Substitutions in a minibinder against an NlpC/P60 domain-containing protein

The target is an NlpC/P60 domain-containing protein from Geodermatophilaceae.

Target sequence: MGWWRQQRPGLRHPAGRGVWGFDCSGLTEYAYAQAGIRIGGTSREQYNRFSGNRVAVGDLQPGDLLFWDDGRANPTSGAIVHVALYIGGGQMVEAPDRGQTVRISSARTSSSTYFGAVRPTG

Starting binder sequence: MPFSIEELARRLRSPPPEEKREARREIAEARRSRGEEEVTEEEVINHVAARMIEKAVEELENQ

Backbone model:
């Protein structure tokens, strides 16, 4: 549990595997580890583990996980490439791409690649 | 020690003023070597968010 401590000095970002810092599913995994909940190591695992608890956009609450696919036709959960943590107020926290830091963004639920949301807390 | 998901979300949306001030100072210091650019509120908020996640991780490691 020390891999992110190796990314010093200067501006810090959560470290994932490899050189480029946190990937998207590592950030959500960390947030839920704080709450004692195991959600899985990849975005696809996180969706699949909680797909029985899907959440409509109008019902989003802080803690819900939001997912996006790769833009293929008729995507299944295997097409998921991104996850973020909804934090309320129409906002989410995410680790968007390699080399980018954690950021707070508008929840992109109107995106054409938006796949859906799940609620790990039940 | 650990925050609930709801408390983490609240702090990310509304960071304490002292955290924002420190983040603004750190960003400005980093930019002195590259020339003058204004530090935006968005950049401050993102910097604080990254720091909050890092601190949560460090606290888990120090249990």
């Amino acid at each position: 549990m020390g891999w992110w401590r190796q990314q010093r000095p200067g501006l810090r970002h959560p470290a994932g595997r490899g050189v480029w810092g946190f990937d998207c599913s590592g950030l959500t995994e960390y947030a839920y580890a704080q709450a004692g909940i195991r959600i899985g190591g990849t975005s696809r695992e996180q969706y699949n583990r909680f797909s029985g608890n899907r959440v409509a956009v109008g019902d989003l609450q802080p803690g819900d996980l939001l997912f996006w696919d790769d833009g293929r036709a008729n995507p299944t959960s295997g097409a998921i490439v991104h996850v973020a943590l909804y934090i309320g107020g129409g906002q989410m926290v995410e680790a968007p791409d390699r080399g980018q830091t954690v950021r707070i963004s508008s929840a992109r639920t109107s995106s054409s690649t938006y796949f859906g949301a799940v609620r790990p807390t039940g | 020690m650990p925050f609930s998901i709801e408390e983490l979300a609240r702090r990310l949306r509304s960071p304490p003023p002292e955290e924002k001030r420190e983040a603004r100072r750190e960003i400005a210091e980093a930019r002195r070597s590259r020339g003058e650019e204004e530090v935006t509120e968005e950049e401050v908020i993102n910097h604080v968010a990254a720091r909050m996640i890092e601190k949560a991780v460090e606290e888990l490691e120090n249990q």

Every structure described here, and every gain, loss or lack of change in binding, is computed rather than measured.

1. The first mutant of the binder has valine in place of Ile45 and tyrosine in place of Asn62, and its predicted binding is about unchanged. Although the binder shifts, the smaller valine in helix 3 still rests against target Ile104, and neither residue at position 62 makes a lasting contact. The starting design remains the baseline.

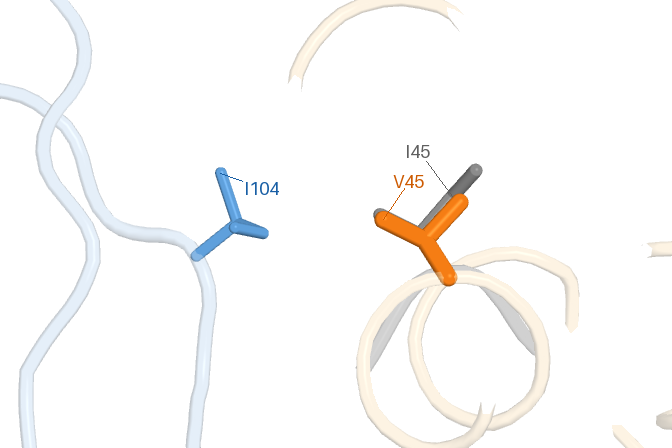
Valine in place of Ile45 beside target Ile104, with the old side chain gray, the new one orange and the target blue. These views use one predicted model apiece and draw its polar contacts as dashes; some don't hold up in repeat predictions, and the text doesn't count them.

2. Isoleucine in place of His47 is computed to be unfavorable. This helix 3 histidine has no stable contact with the target, yet the mutant cannot be placed reliably. The contacts do not explain the loss.

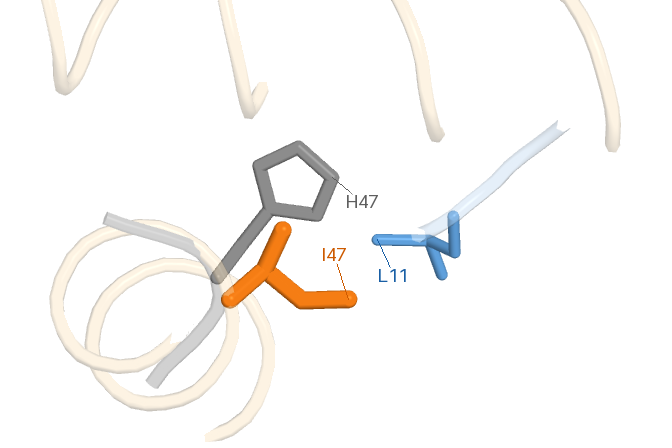
Isoleucine in place of His47 near target Leu11, with the mutant laid onto the baseline pose.

3. Serine in place of Ala50 is predicted to be harmless. The alanine, in helix 3, only grazes target Val102, and the serine grazes Thr101 and Val102 in a shifted pose. The added hydroxyl appears to find no useful partner, and alanine stays.

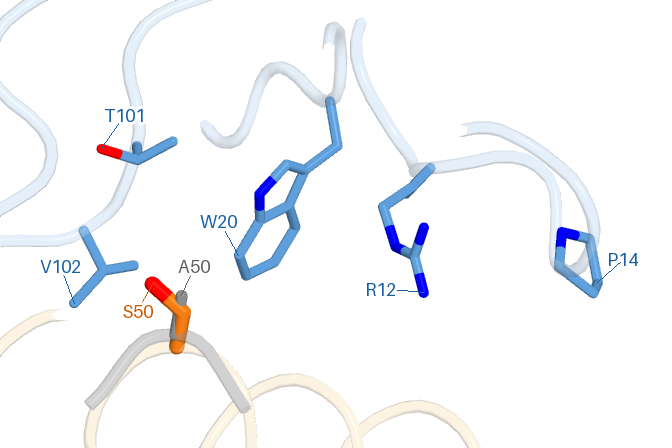
Serine in place of Ala50, with target Trp20, Thr101 and Val102.

4. With phenylalanine in place of Ala9, predicted binding is weaker. The alanine in helix 1 sits against target Ile87, whereas the mutant has no dependable pose. A benzyl group is probably too large for the space between this helix and the target.

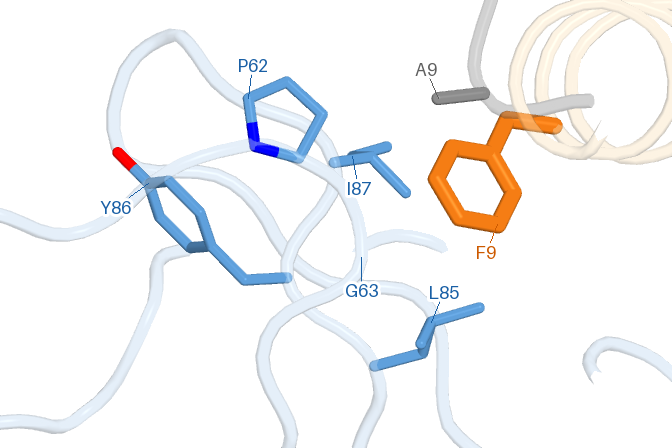
Phenylalanine in place of Ala9, with target Pro62, Leu85 and Ile87.

5. A mutant with glutamine in place of Arg13 and tyrosine in place of Ala56 comes out behind in the prediction. In the baseline, Arg13 of helix 1 lies against target Ile87 and Gly88, while Ala56 of helix 3 touches target Gln34 and forms a backbone hydrogen bond to it. The mutant's placement is uncertain. Either the loss of arginine's reach or the bulk of tyrosine could be responsible.

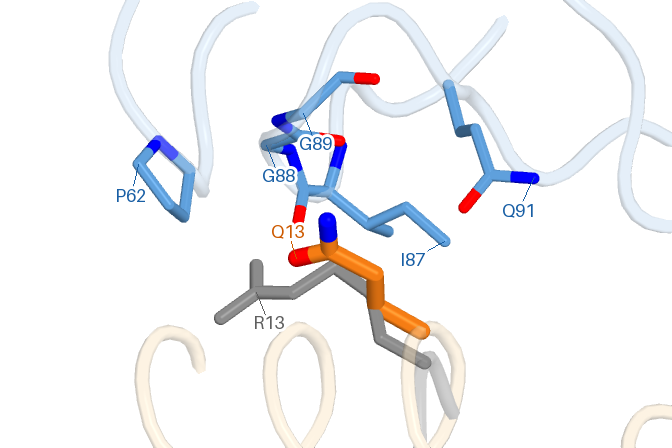
Glutamine in place of Arg13, with target Ile87, Gly88 and Gln91.

6. Phenylalanine in place of Pro2 is predicted to boost binding. The proline, in the N-terminal loop, has no persistent partner, but the phenylalanine lies against target Gln34. The binder also shifts, so that its Phe3 backbone hydrogen-bonds to Gln34 and its Ala50 meets target Val102. The broad ring may help anchor the loop. This mutant becomes the baseline.

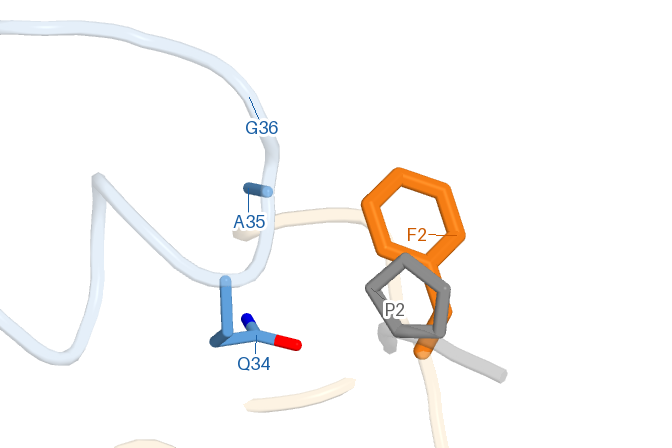
Phenylalanine in place of Pro2, with target Gln34, Ala35 and Gly36.

7. Glutamine in place of Met1 is predicted to diminish binding sharply. The methionine at the tip of the loop only brushes target Gln34, but no reliable complex emerges for the mutant. So slight a contact does not account for so large an effect.

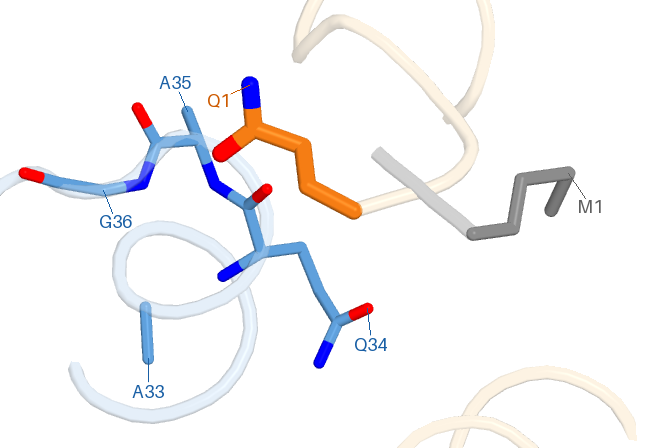
Glutamine in place of Met1, with target Ala33, Gln34, Ala35 and Gly36.

8. Histidine in place of Ile5 is computed to be highly unfavorable. The isoleucine projects from helix 1 into a largely nonpolar patch formed by target Ala31, Tyr32, Gly63 and Leu85. With histidine, the binder finds no convincing position. A flat, polar ring is probably a poor replacement for a branched hydrocarbon here.

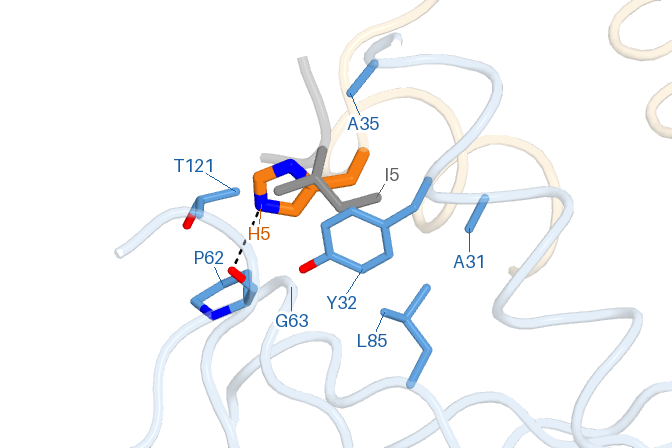
Histidine in place of Ile5, with target Ala31, Tyr32, Gly63 and Leu85.

9. With methionine in place of Ile53 and aspartate in place of Glu61, predicted binding is stronger. Both lie in helix 3. The longer, flexible methionine keeps isoleucine's contacts with target Phe22 and Leu27 and also reaches Tyr30 and Ala31. At position 61, packing and a hydrogen bond with target Trp4 give way to a salt bridge with Arg5. Binder Val57 also gains contact with target Trp20. Fuller hydrophobic packing and charge pairing may both contribute, but their effects cannot be separated. Both substitutions enter the baseline.

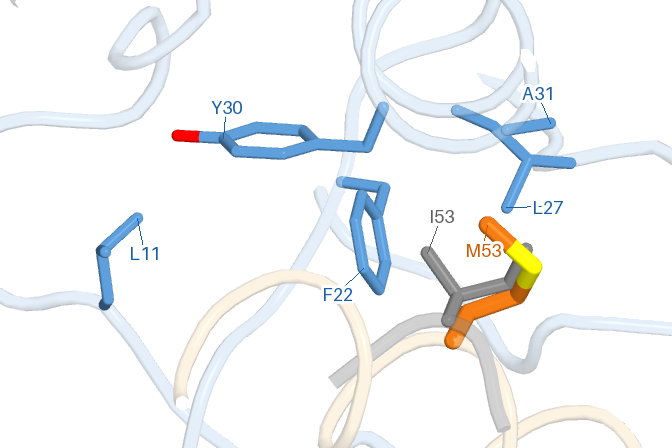
Methionine in place of Ile53, with target Phe22, Leu27, Tyr30 and Ala31.

10. A mutant carrying tyrosine in place of both Glu26 and Ala56 comes out far behind in the prediction. Position 26, in helix 2, engages the target with neither side chain. Tyr56 retains target Gln34 and adds Ala31, and binder Leu12 reaches target Ile104. However, the binder loses the Phe3 hydrogen bond, the contact of Ile5 with target Gly63, and that of Leu8 with target Ala31. The ring at position 56 may crowd helix 1 aside. That would also fit mutant 5, although neither mutant tests it alone.

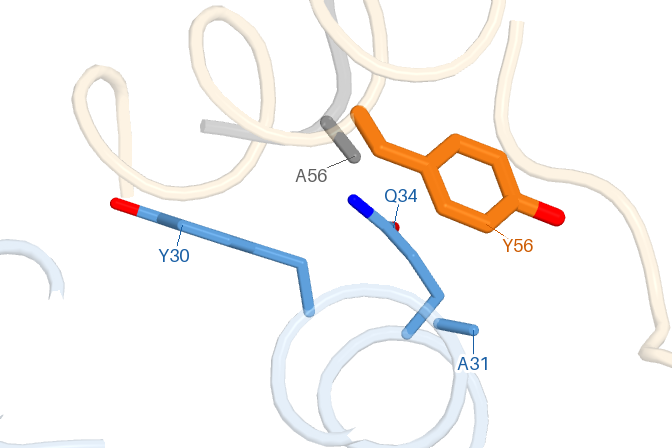
Tyrosine in place of Ala56, with target Tyr30, Ala31 and Gln34.

11. Glutamine in place of Asn46, together with serine in place of Leu60, is predicted to be very harmful. Both are in helix 3. Glutamine preserves the contact with target Arg103 and the hydrogen bond to the Ile104 backbone. Serine gives up leucine's packing against target Trp4, Tyr30, Ala33 and Gln34, and meets Arg8 instead. The pose moves, and despite some new contacts, binder Phe3, Ile45 and Ala50 lose interactions. Removing the nonpolar leucine seems the likelier cause, but the pairing leaves this unproven.

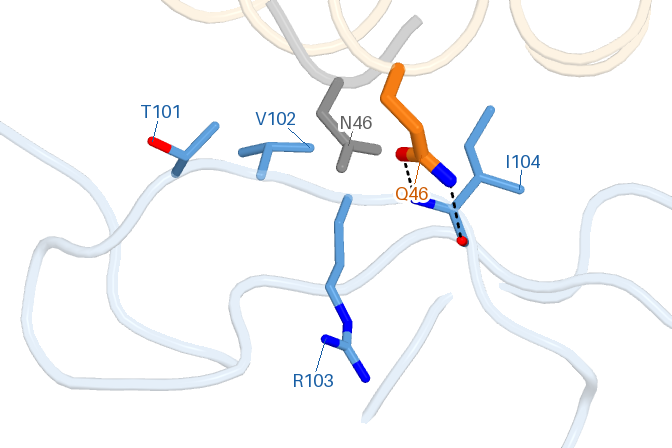
Glutamine in place of Asn46, with target Val102, Arg103 and Ile104.

12. With tryptophan in place of Asp61, predicted binding is much weaker. Tryptophan touches target His13 and forms a backbone hydrogen bond to Arg5, but its neutral ring cannot keep the salt bridge. Helix 3 picks up other contacts, while binder Phe2 and Phe3 lose their hold on target Gln34 and Ala50 loses its packing against target Val102. The missing charge and the added bulk may both matter.

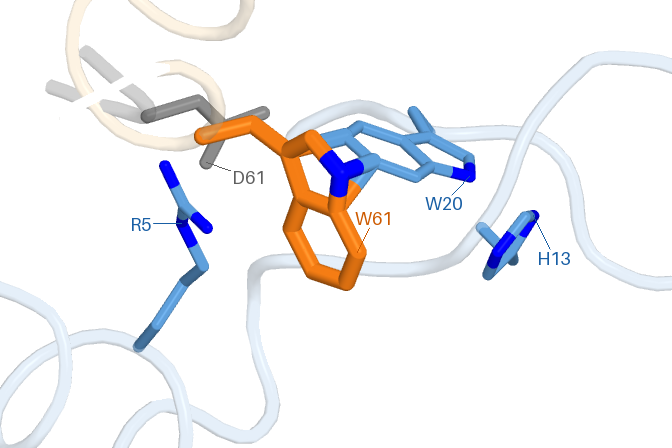
Tryptophan in place of Asp61, with target Arg5, His13 and Trp20 and the old binder laid onto the new pose.

13. Alanine in place of Val57 is computed to be favorable. This helix 3 residue gives up target Trp20 but still meets Phe22 and Tyr30, and binder Asp61 gains a hydrogen bond to target Tyr30. A smaller side chain may let the end of the helix settle more comfortably against these aromatic residues. Ala57 is carried into the baseline.

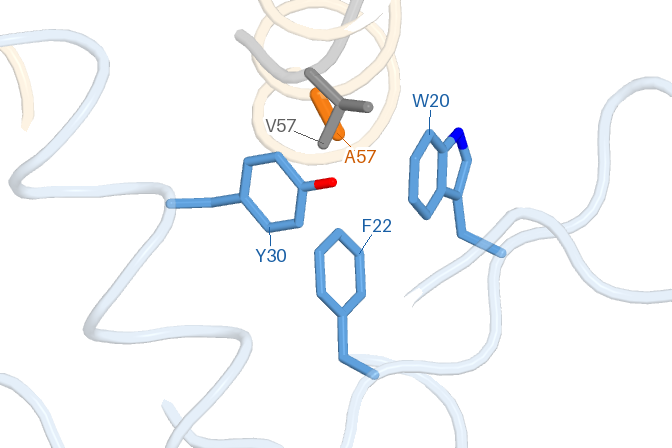
Alanine in place of Val57, with target Trp20, Phe22 and Tyr30.

14. Glutamine in place of both Glu42 and Ala50 is computed to be neutral. In helix 3, the previously unengaged position 42 now hydrogen-bonds to the backbone of target Ile104. Where alanine only skims target Val102, Gln50 lies against Thr101 and Val102 and bonds to the backbones of Trp20 and Val102. The cost of stripping water from polar groups may offset these new bonds. Neither substitution is kept.

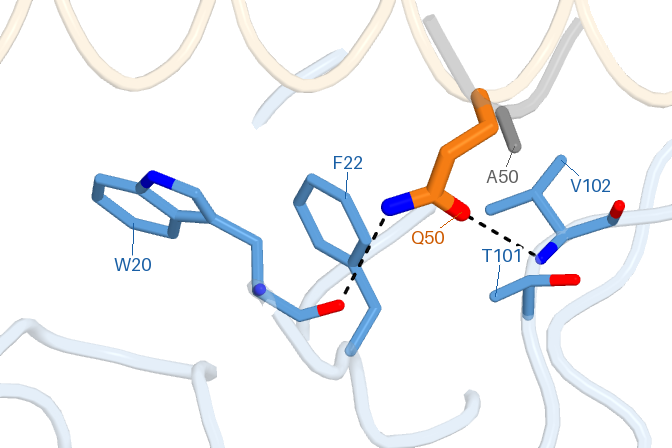
Glutamine in place of Ala50, with target Trp20, Thr101 and Val102.

15. Threonine in place of Ala9 comes out level in the prediction. It keeps target Ile87 and adds Pro62 and Leu85, but neighboring binder Ile5 exchanges target Ala31, Gly63 and Leu85 for Ala35. A modest increase in size seems tolerable where phenylalanine is not, with gains and losses roughly canceling. The baseline retains alanine.

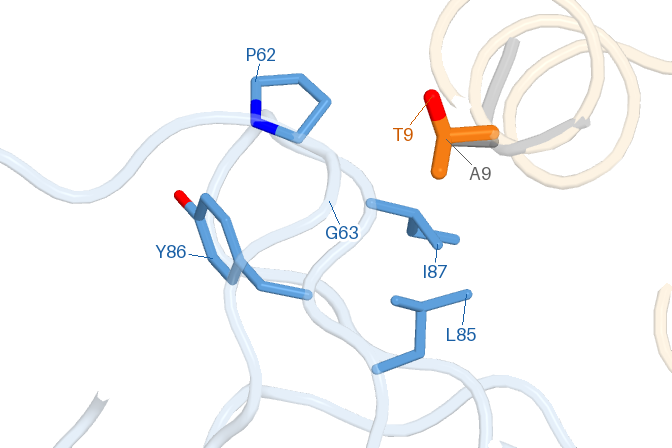
Threonine in place of Ala9, with target Pro62, Leu85 and Ile87.

16. Glutamine in place of Met1, now made on the current baseline, is predicted to be harmless. Methionine has no regular partner here and glutamine only brushes target Gln34, while binder Arg13 gains a hydrogen bond to the backbone of target Gly88. The contrast with mutant 7 suggests that the intervening helix 3 substitutions make the binder more tolerant at its N-terminus. Methionine stays.

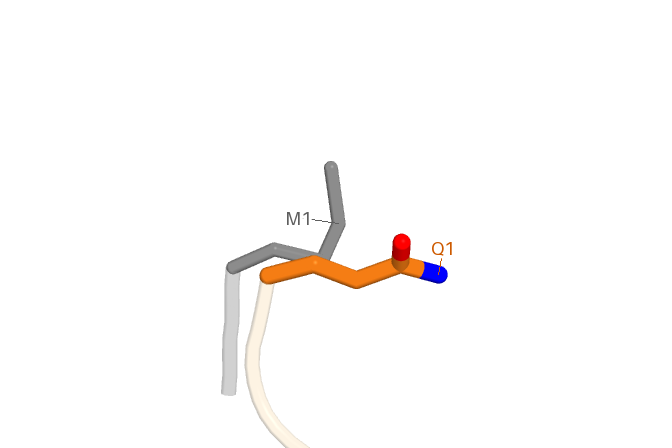
Glutamine in place of Met1, with no target residue near enough to be drawn.

The best design overall is mutant 13, which carries Phe2, Met53, Ala57 and Asp61 and comes out far ahead of the starting binder in the prediction. Its interface is modelled with confidence.

Final binder sequence: MFFSIEELARRLRSPPPEEKREARREIAEARRSRGEEEVTEEEVINHVAARMMEKAAEELDNQ

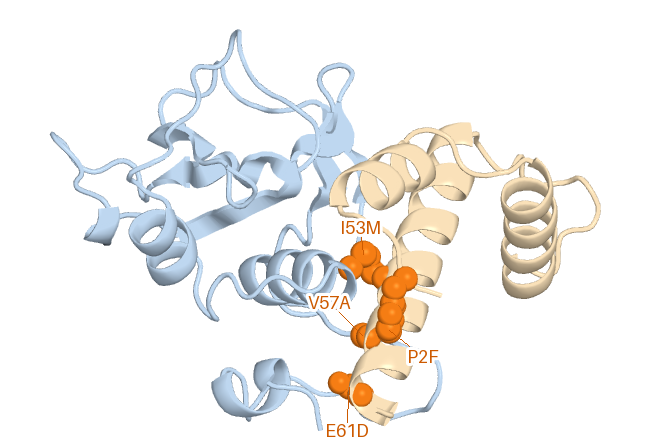
The final complex, with the target pale blue, the binder pale orange and the side chains that differ from the start as orange spheres.

The predictions favor a binder that presents mostly nonpolar faces of helices 1 and 3 to this target. In helix 1, Ile5 and Leu8 cover the patch around target Ala31, while Ala9, Leu12 and Arg13 gather around target Ile87. Position 5 appears to need a hydrophobic side chain and position 9 a small one. In the preceding loop, an aromatic residue at position 2 is favored against target Gln34.

In helix 3, Ile45 and Ala49 meet target Ile104, and an amide at position 46 bonds to its backbone. Farther along, the favored combination is methionine at 53, alanines at 56 and 57, and leucine at 60, covering the region of target Phe22, Tyr30 and Gln34, with aspartate at 61 beside target Arg5 and Tyr30. The evidence for positions 53, 56 and 60 comes only from paired substitutions.

The predictions disfavor large rings at positions 9 and 61, histidine at 5 and isoleucine at 47, and probably tyrosine at 56 and serine at 60. Extra hydrogen bonds from positions 42 and 50 bring no computed gain, and neither do new contacts that displace the packing of Ile5 or the loop's hold on target Gln34.